The target was bacterial adenine phosphoribosyltransferase.

Target sequence: MNLLKEKIDQTIENIPDFPSEGIQYKDISPLFLDPVLSREIIQGFTEKAKGKVDLVCGIESRGFLYGVQIAHELNIPFVMIRKAGKLPPPIVAQTYELEYGSATIELKENVIQPGMRVMIHDDVLATGGTAEAAAWLVEKCGGVVTQFSFIAALNYLEGEKKLKSFTEDIVCLTSY

Starting binder sequence: DEIEKRIEVLFKELLELAENNGDYEMYEDAKLMKQFFKANSDFMSKATMKVIEEILIEMIRAQQ

Computed backbone of the complex, before any changes:
């Protein structure tokens, strides 16, 4: 039995019918307010990343919260992936499709060295679109995506399918 | 701690800029980041706090 998963599940709030009827919204924000559980979560990620990654990319903004601490526990750099227009040039950009419209994310040029093994980290794996775009950014810089990590996966959105073309190492501490 | 005080000032500034810009998403994220920092700072190294400070400075710059 996975004790960490149980603690996470007991702390996450389920908000029924939000933002609309039939949706079971999983609010993970209470995790961030529990320092003991947060430390266990960070150690859970670092245990699964040890020996496999050279750099952590956190996706803005919630991927920054645990992402910095994961990187520092592993004694490796942390790099931000941000929405378009928020990083000073020179940058690398990747546009990806949304249900309605598109979005663009950016990474600073020259912060990922060719051949670096990269963890892409975010709070929740939903459709996988943002994480897939982040992986394309890393590859554009010559990096290799060796791990994705998320606190929770929303399995009904099947986001893992998009990510498996980059690596089989997709860490989700819990899923729904 | 001097770095903790600087970080708290940076959170206040980021929240004010986000609010003034009508950037609701950044405002809510900054609120959460501030709550996270306040709850977890006793377990953070000085090196971690320095990176958090640098991230906040960059986020403020992007709001200006």
């Amino acid at each position: 039995m996975n004790l960490l998963k149980e603690k996470i599940d007991q702390t996450i709030e389920n908000i029924p019918d939000f933002p609309s009827e039939g949706i079971q919204y999983k609010d993970i924000s209470p995790l961030f307010l529990d320092p003991v559980l947060s430390r266990e979560i960070i150690q859970g990620f670092t245990e699964k990343a040890k020996g496999k990654v050279d750099l952590v990319c956190g996706i803005e903004s919630r991927g920054f919260l645990y992402g910095v601490q994961i990187a520092h526990e592993l004694n490796i750099p942390f790099v931000m992936i941000r929405k378009a227009g928020k990083l000073p040039p020179p940058i690398v950009a990747q546009t990806y499709e949304l249900e309605y419209g598109s979005a663009t994310i950016e990474l600073k040029e020259n912060v990922i060295q060719p051949g670096m093994r990269v963890m892409i980290h975010d709070d929740v794996l939903a459709t996988g679109g943002t994480a897939e775009a982040a992986a394309w950014l890393v590859e554009k810089c010559g990096g290799v995506v060796t791990q994705f990590s998320f606190i929770a996966a929303l399995n009904y959105l099947e986001g893992e399918k998009k990510l498996k073309s980059f690596t089989e190492d997709i860490v989700c501490l819990t899923s729904y | 701690d001097e770095i903790e005080k600087r970080i708290e000032v940076l959170f206040k500034e980021l929240l004010e800029l986000a609010e003034n810009n009508g950037d609701y998403e950044m405002y809510e994220d900054a609120k959460l980041m501030k709550q996270f920092f306040k709850a977890n700072s006793d377990f953070m190294s000085k090196a971690t706090m320095k990176v958090i400070e640098e991230i906040l400075i960059e986020m403020i710059r992007a709001q200006q």

All structures were computed, and each effect came from comparing predicted interfaces rather than from measurement.

The first mutant, F36I in helix 2 of the binder, ranked worse than the starting design, which remained the incumbent. Isoleucine touched the same target residues as phenylalanine (F32, L65 and Y66), but the surroundings shifted. Binder M33 and I52 gained contacts, while binder L32 lost target L65 and binder N40 lost its hold on target F32 and P35. The smaller, branched side chain probably changed how the helix sat.

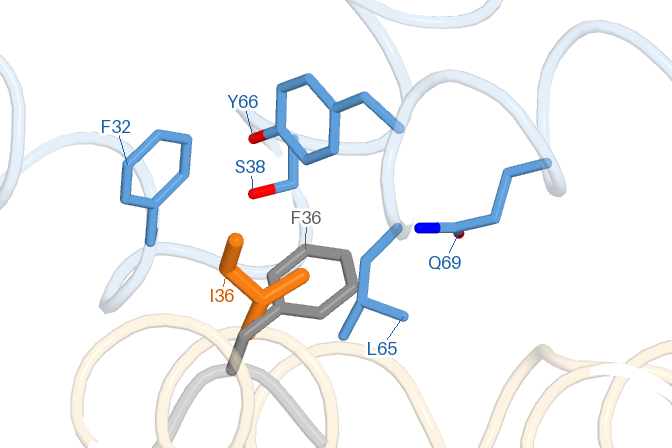
Binder mutation F36I, with the old side chain in gray, the new one in orange and target F32, L65 and Y66 among the residues in blue. Here and below, any dashes link polar atoms that lie close in one sampled model; the text follows the consensus of the predictions, so the two can differ.

L32A had a strongly negative predicted effect. The binder's leucine, also in helix 2, had lain against target S29, F32, R62 and L65, whereas alanine reached only F32. Trimming the side chain to a methyl group likely left a gap in the interface.

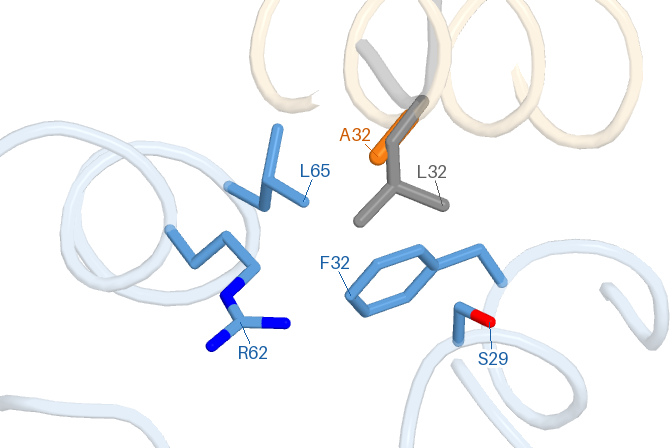
Binder mutation L32A beside target S29, F32, R62 and L65.

E58Y, in helix 3, ranked about level with the incumbent and was not kept. Tyrosine preserved the glutamate's contact with target M80 and added target P88, while binder M59 came to rest on target F64. The extra contacts brought no evident benefit.

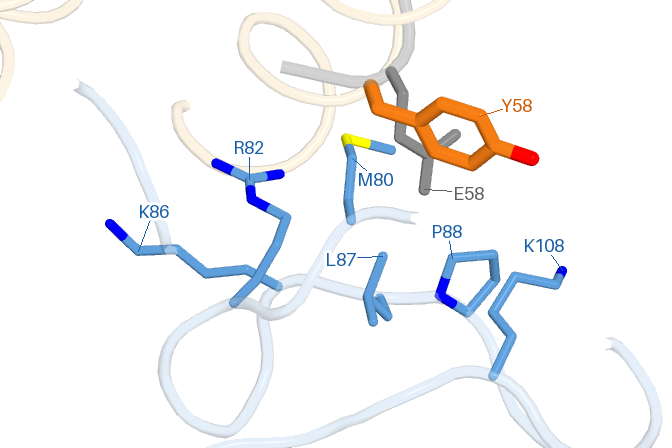
Binder mutation E58Y near target M80, K86 and P88.

With D29Q in helix 2, predicted affinity decreased sharply. The aspartate had formed a hydrogen bond to target S61 and a salt bridge with target R62. Glutamine kept the hydrogen bond but, being neutral, could not replace the salt bridge, and binder L32 also lost contact with target S29. This suggested that a short, negatively charged side chain suited the site.

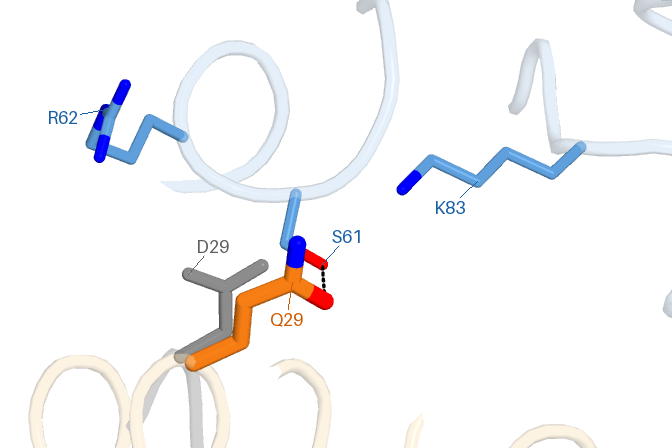
Binder mutation D29Q with target S61, R62 and K83.

The double mutant Q35E and E58D underperformed in silico. In helix 2, glutamine 35 had leaned on target L33, which the new glutamate only grazed. In helix 3, the shorter aspartate still met target M80. Placing a charge beside a nonpolar leucine was a plausible cost, but neither mutation was tested alone.

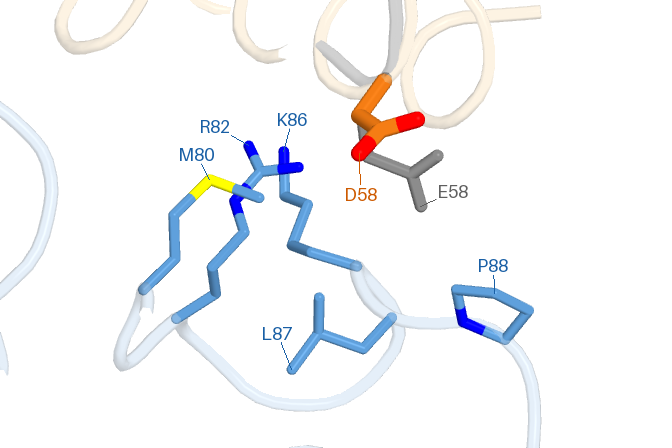
Binder mutation E58D near target M80, R82 and K86.

N40L, in helix 2, ranked far worse than the incumbent. The asparagine had hydrogen-bonded to the backbone of target F32 and rested against target P35. The mutant could not be placed reliably on the target, so its contacts were unknown. A leucine side chain cannot make that hydrogen bond, which may have helped position the binder.

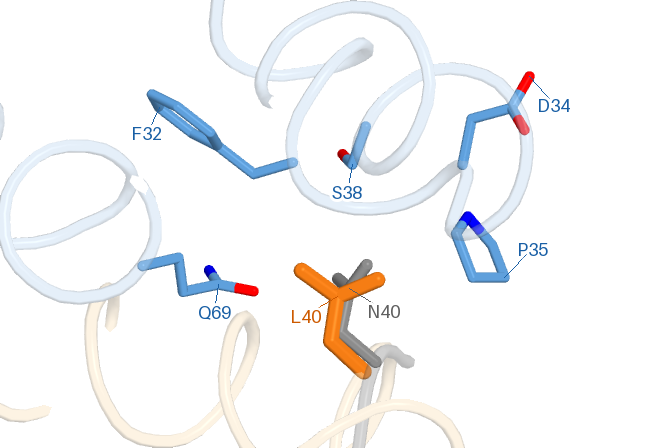
Binder mutation N40L with target F32, P35 and S38.

Together, F36W in helix 2 and A47P in helix 3 outperformed the incumbent in silico, and both were carried forward. Tryptophan retained the packing against target F32 and L65 and exchanged target Y66 for Q69, with which it also formed a hydrogen bond. Its indole offers a broad aromatic face and an NH donor that phenylalanine lacks. Proline, like the alanine before it, only brushed target H72. Elsewhere, binder T48 gained packing against target H72, as did binder M59 against target F64. The contacts pointed toward tryptophan, but an effect of proline on the shape of helix 3 could not be separated from it.

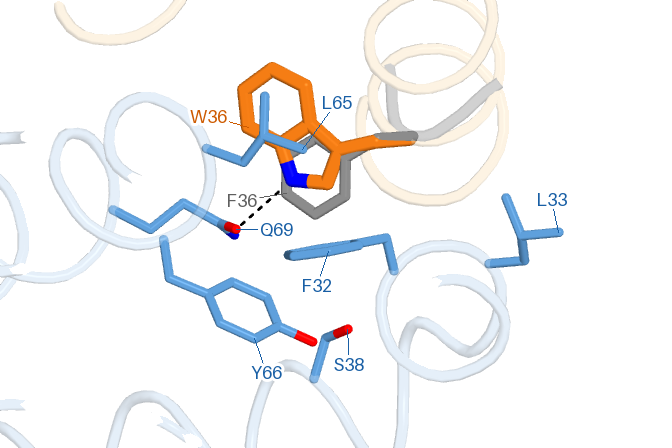
Binder mutation F36W among target F32, L65, Y66 and Q69.

The pair M33L and T48S ranked far below the new incumbent. Methionine 33 in helix 2 had contacted target L65, and threonine 48 in helix 3 had both packed against and hydrogen-bonded to target H72. No dependable arrangement emerged for the mutant complex. Leucine is branched and less flexible than methionine, and serine lacks threonine's methyl group, so either could have spoiled the fit.

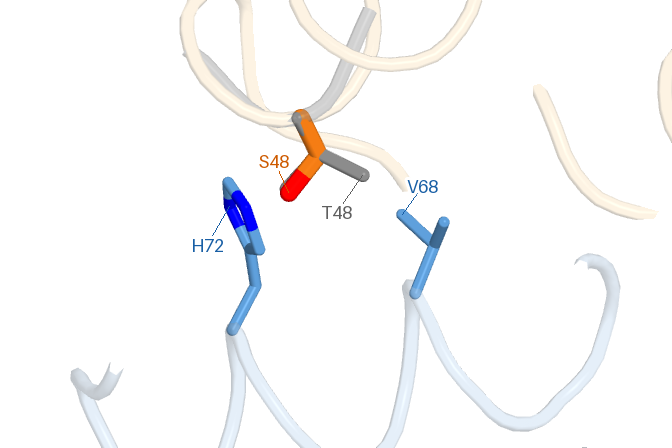
Binder mutation T48S, overlaid on the incumbent's pose, with target V68 and H72.

For D29S with A39L, both in helix 2, the predicted effect was strongly negative. Serine gave up the aspartate's hydrogen bond to target S61 and its salt bridge with target R62, while leucine lay against target L33 as alanine had. Binder L32 gained contact with target L33, but binder W36 lost its hydrogen bond to target Q69 and binder M59 parted from target F64. The lost charge echoed D29Q, although the added bulk at position 39 could also have contributed.

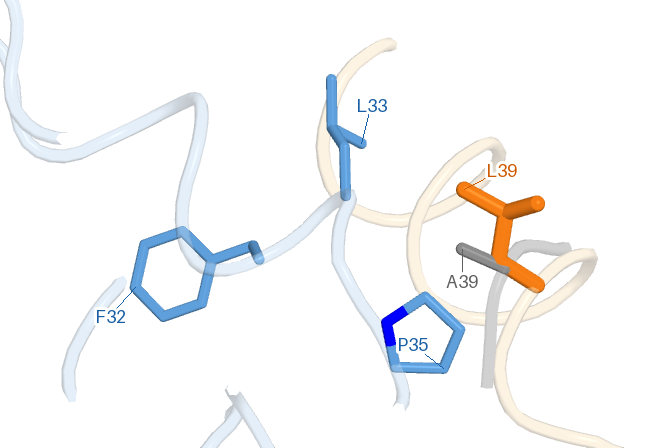
Binder mutation A39L beside target F32, L33 and P35.

The single mutant A39I underperformed by a wide margin in silico. Isoleucine kept the alanine's contact with target L33 and added target P35, so the contacts alone did not explain the decline. One possibility was that the helix approached the target too closely here to accommodate a bulky, branched residue.

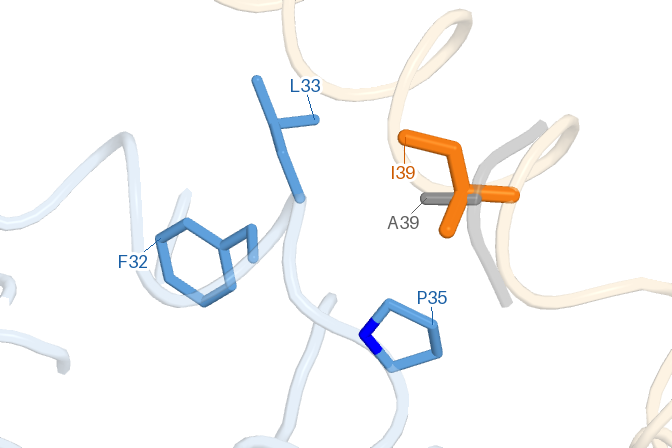
Binder mutation A39I beside target F32, L33 and P35.

When E25K was combined with A39T, predicted affinity decreased steeply. Glutamate 25 in helix 2 had formed a salt bridge with target K83, whereas lysine put a positive charge near target R62. Threonine 39 touched target L33 and P35, just as isoleucine had. Charge repulsion and crowding were both reasonable explanations, and this mutant did not distinguish them.

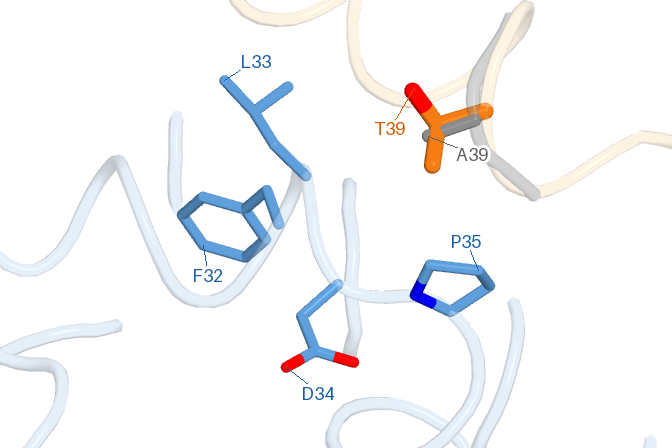
Binder mutation A39T with target F32, L33, D34 and P35.

N40S ranked worse than the incumbent. Serine scarcely reached target F32 and P35, and the asparagine's hydrogen bond to the target backbone disappeared. Taken with N40L, this suggested that the position needed both a polar group and enough length to deliver it.

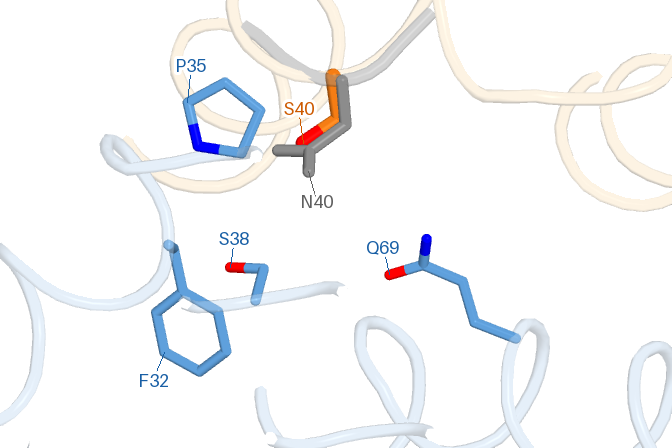
Binder mutation N40S with target F32, P35, S38 and Q69.

The predicted effect of L32E was negative. Glutamate replaced the leucine's packing against target S29, F32 and R62 with a hydrogen bond to S29 and a salt bridge with R62, and binder D23 gained a salt bridge with target K86. However, binder W36 lost its hydrogen bond to target Q69, and binder F43 and M59 lost their respective contacts with target R39 and F64. The new polar interactions apparently did not make up for the lost nonpolar fit, perhaps because burying a carboxylate means stripping away its water.

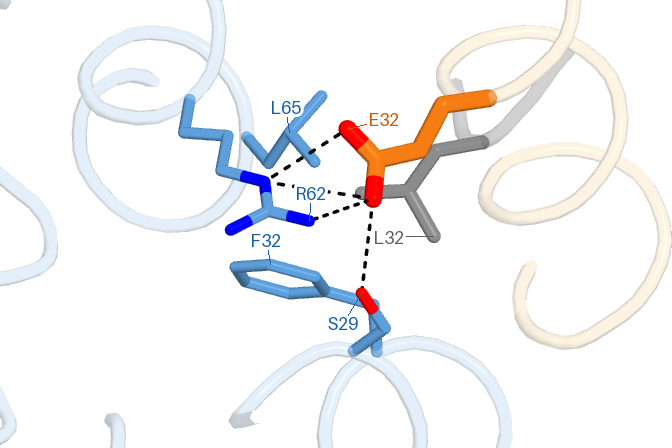
Binder mutation L32E among target S29, F32, R62 and L65.

E25Q left predicted affinity essentially unchanged, and the incumbent stood. The salt bridge with target K83 gave way to a glancing contact, which implied that this ion pair contributed little. A neutral residue was thus tolerated at binder position 25, whereas a positive one had been seen only alongside A39T.

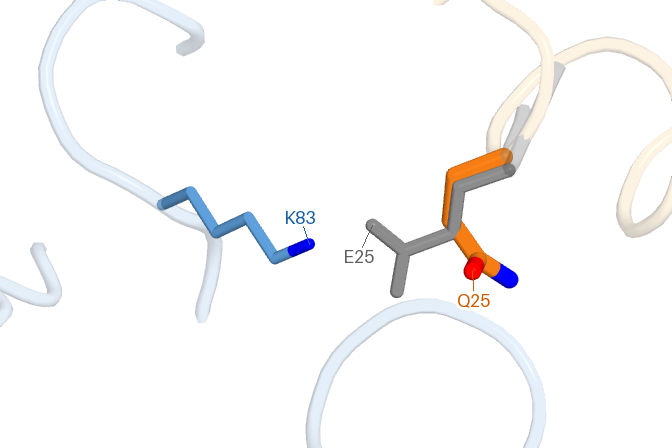
Binder mutation E25Q with target K83.

R61L, near the end of helix 3, had a neutral predicted effect and was not adopted. The arginine had made only marginal contact with target P88, and leucine found no consistent partner. The position seemed too peripheral for the exchange to matter.

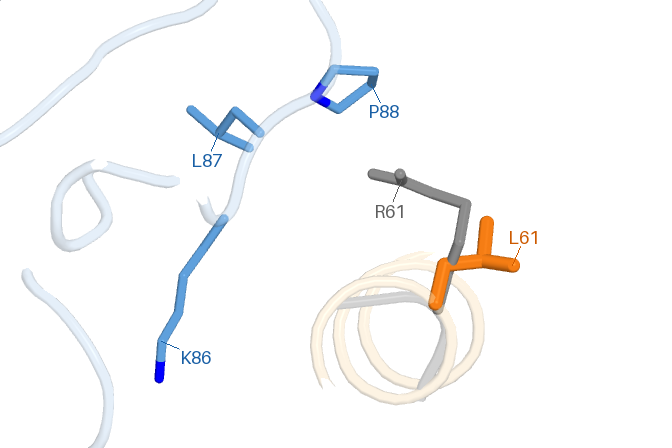
Binder mutation R61L near target K86, L87 and P88.

D23I, in the loop before helix 2, ranked much worse than the incumbent. The aspartate had only skimmed target K86, isoleucine made no lasting target contact, and binder M59 lost target F64. These small changes did not account for so large a decline. Aspartate often stabilizes turns and the starts of helices, so the cost may have arisen within the binder's own fold.

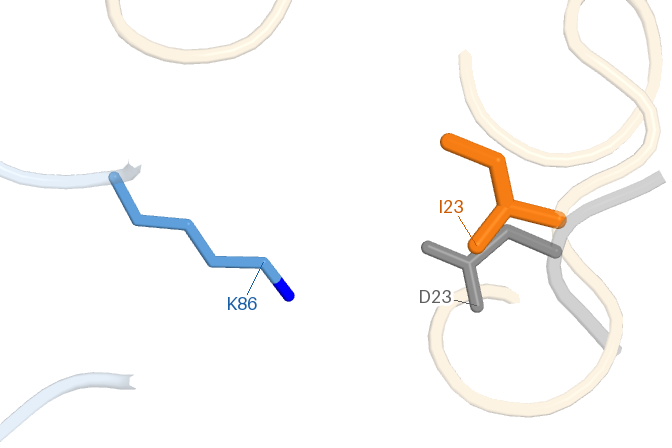
Binder mutation D23I with target K86.

With V51T in helix 3, predicted affinity increased, and this mutant became the incumbent. Threonine, close to valine in shape, kept the packing against target V68 and H72 and added a hydrogen bond to H72. Binder T48 lost its own hydrogen bond to that histidine but still lay against it. The bond had in effect moved one turn along the helix, where its geometry may have been more favorable.

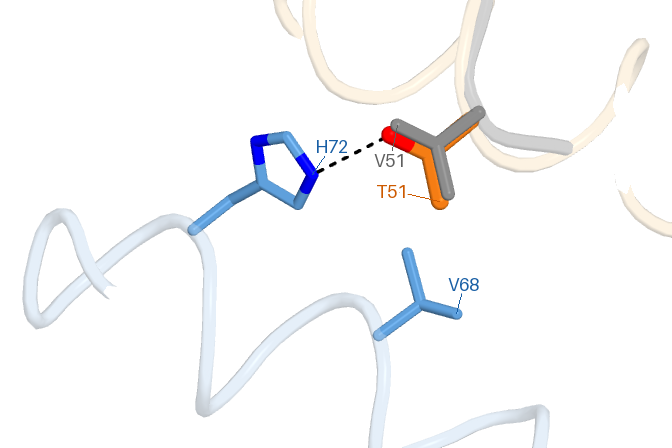
Binder mutation V51T beside target V68 and H72.

The best design overall carried F36W, A47P and V51T. It ranked far better than the starting design, and its interface was predicted with confidence.

Final binder sequence: DEIEKRIEVLFKELLELAENNGDYEMYEDAKLMKQWFKANSDFMSKPTMKTIEEILIEMIRAQQ

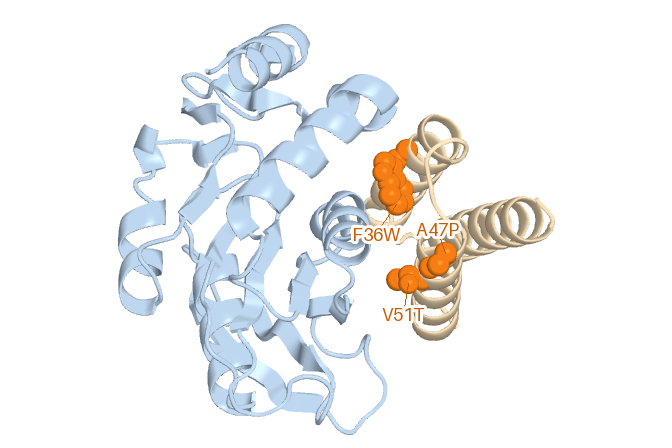
The final complex, with the target in pale blue, the binder in pale orange and the side chains changed by F36W, A47P and V51T as orange spheres.

Taken together, the predictions favored a binder whose helix 2 covered the nonpolar patch around target F32, L33 and L65. That meant leucine at binder position 32, a large aromatic residue at 36 and a small alanine at 39. Tryptophan at 36 also reached target Q69, though it was tested only with proline at 47. On either side, the predictions favored asparagine at binder position 40, bonded to the backbone of target F32, and aspartate at 29, bonded to target S61. That aspartate's salt bridge with target R62 appeared in earlier incumbents but not in the final model, so the role of its charge remained uncertain.

In helix 3, the favored residue at position 51 was threonine, which both packed against and hydrogen-bonded to target H72. Binder M33 and T48 seemed best retained, although they were changed only as a pair. Binder I55 and M59 covered the nonpolar surface around target F64, and binder F43 in the preceding loop met target P35 and R39, but none of the three was varied. There was some latitude at the edges, where E25Q, E58Y and R61L made little difference.

The predictions disfavored shrinking or charging binder L32, replacing the ring at 36 with isoleucine, enlarging A39, substituting D29 or N40, and putting isoleucine in place of D23. Mutants with a positive charge at binder position 25 or a negative one at 35 also ranked worse, though each carried a second mutation.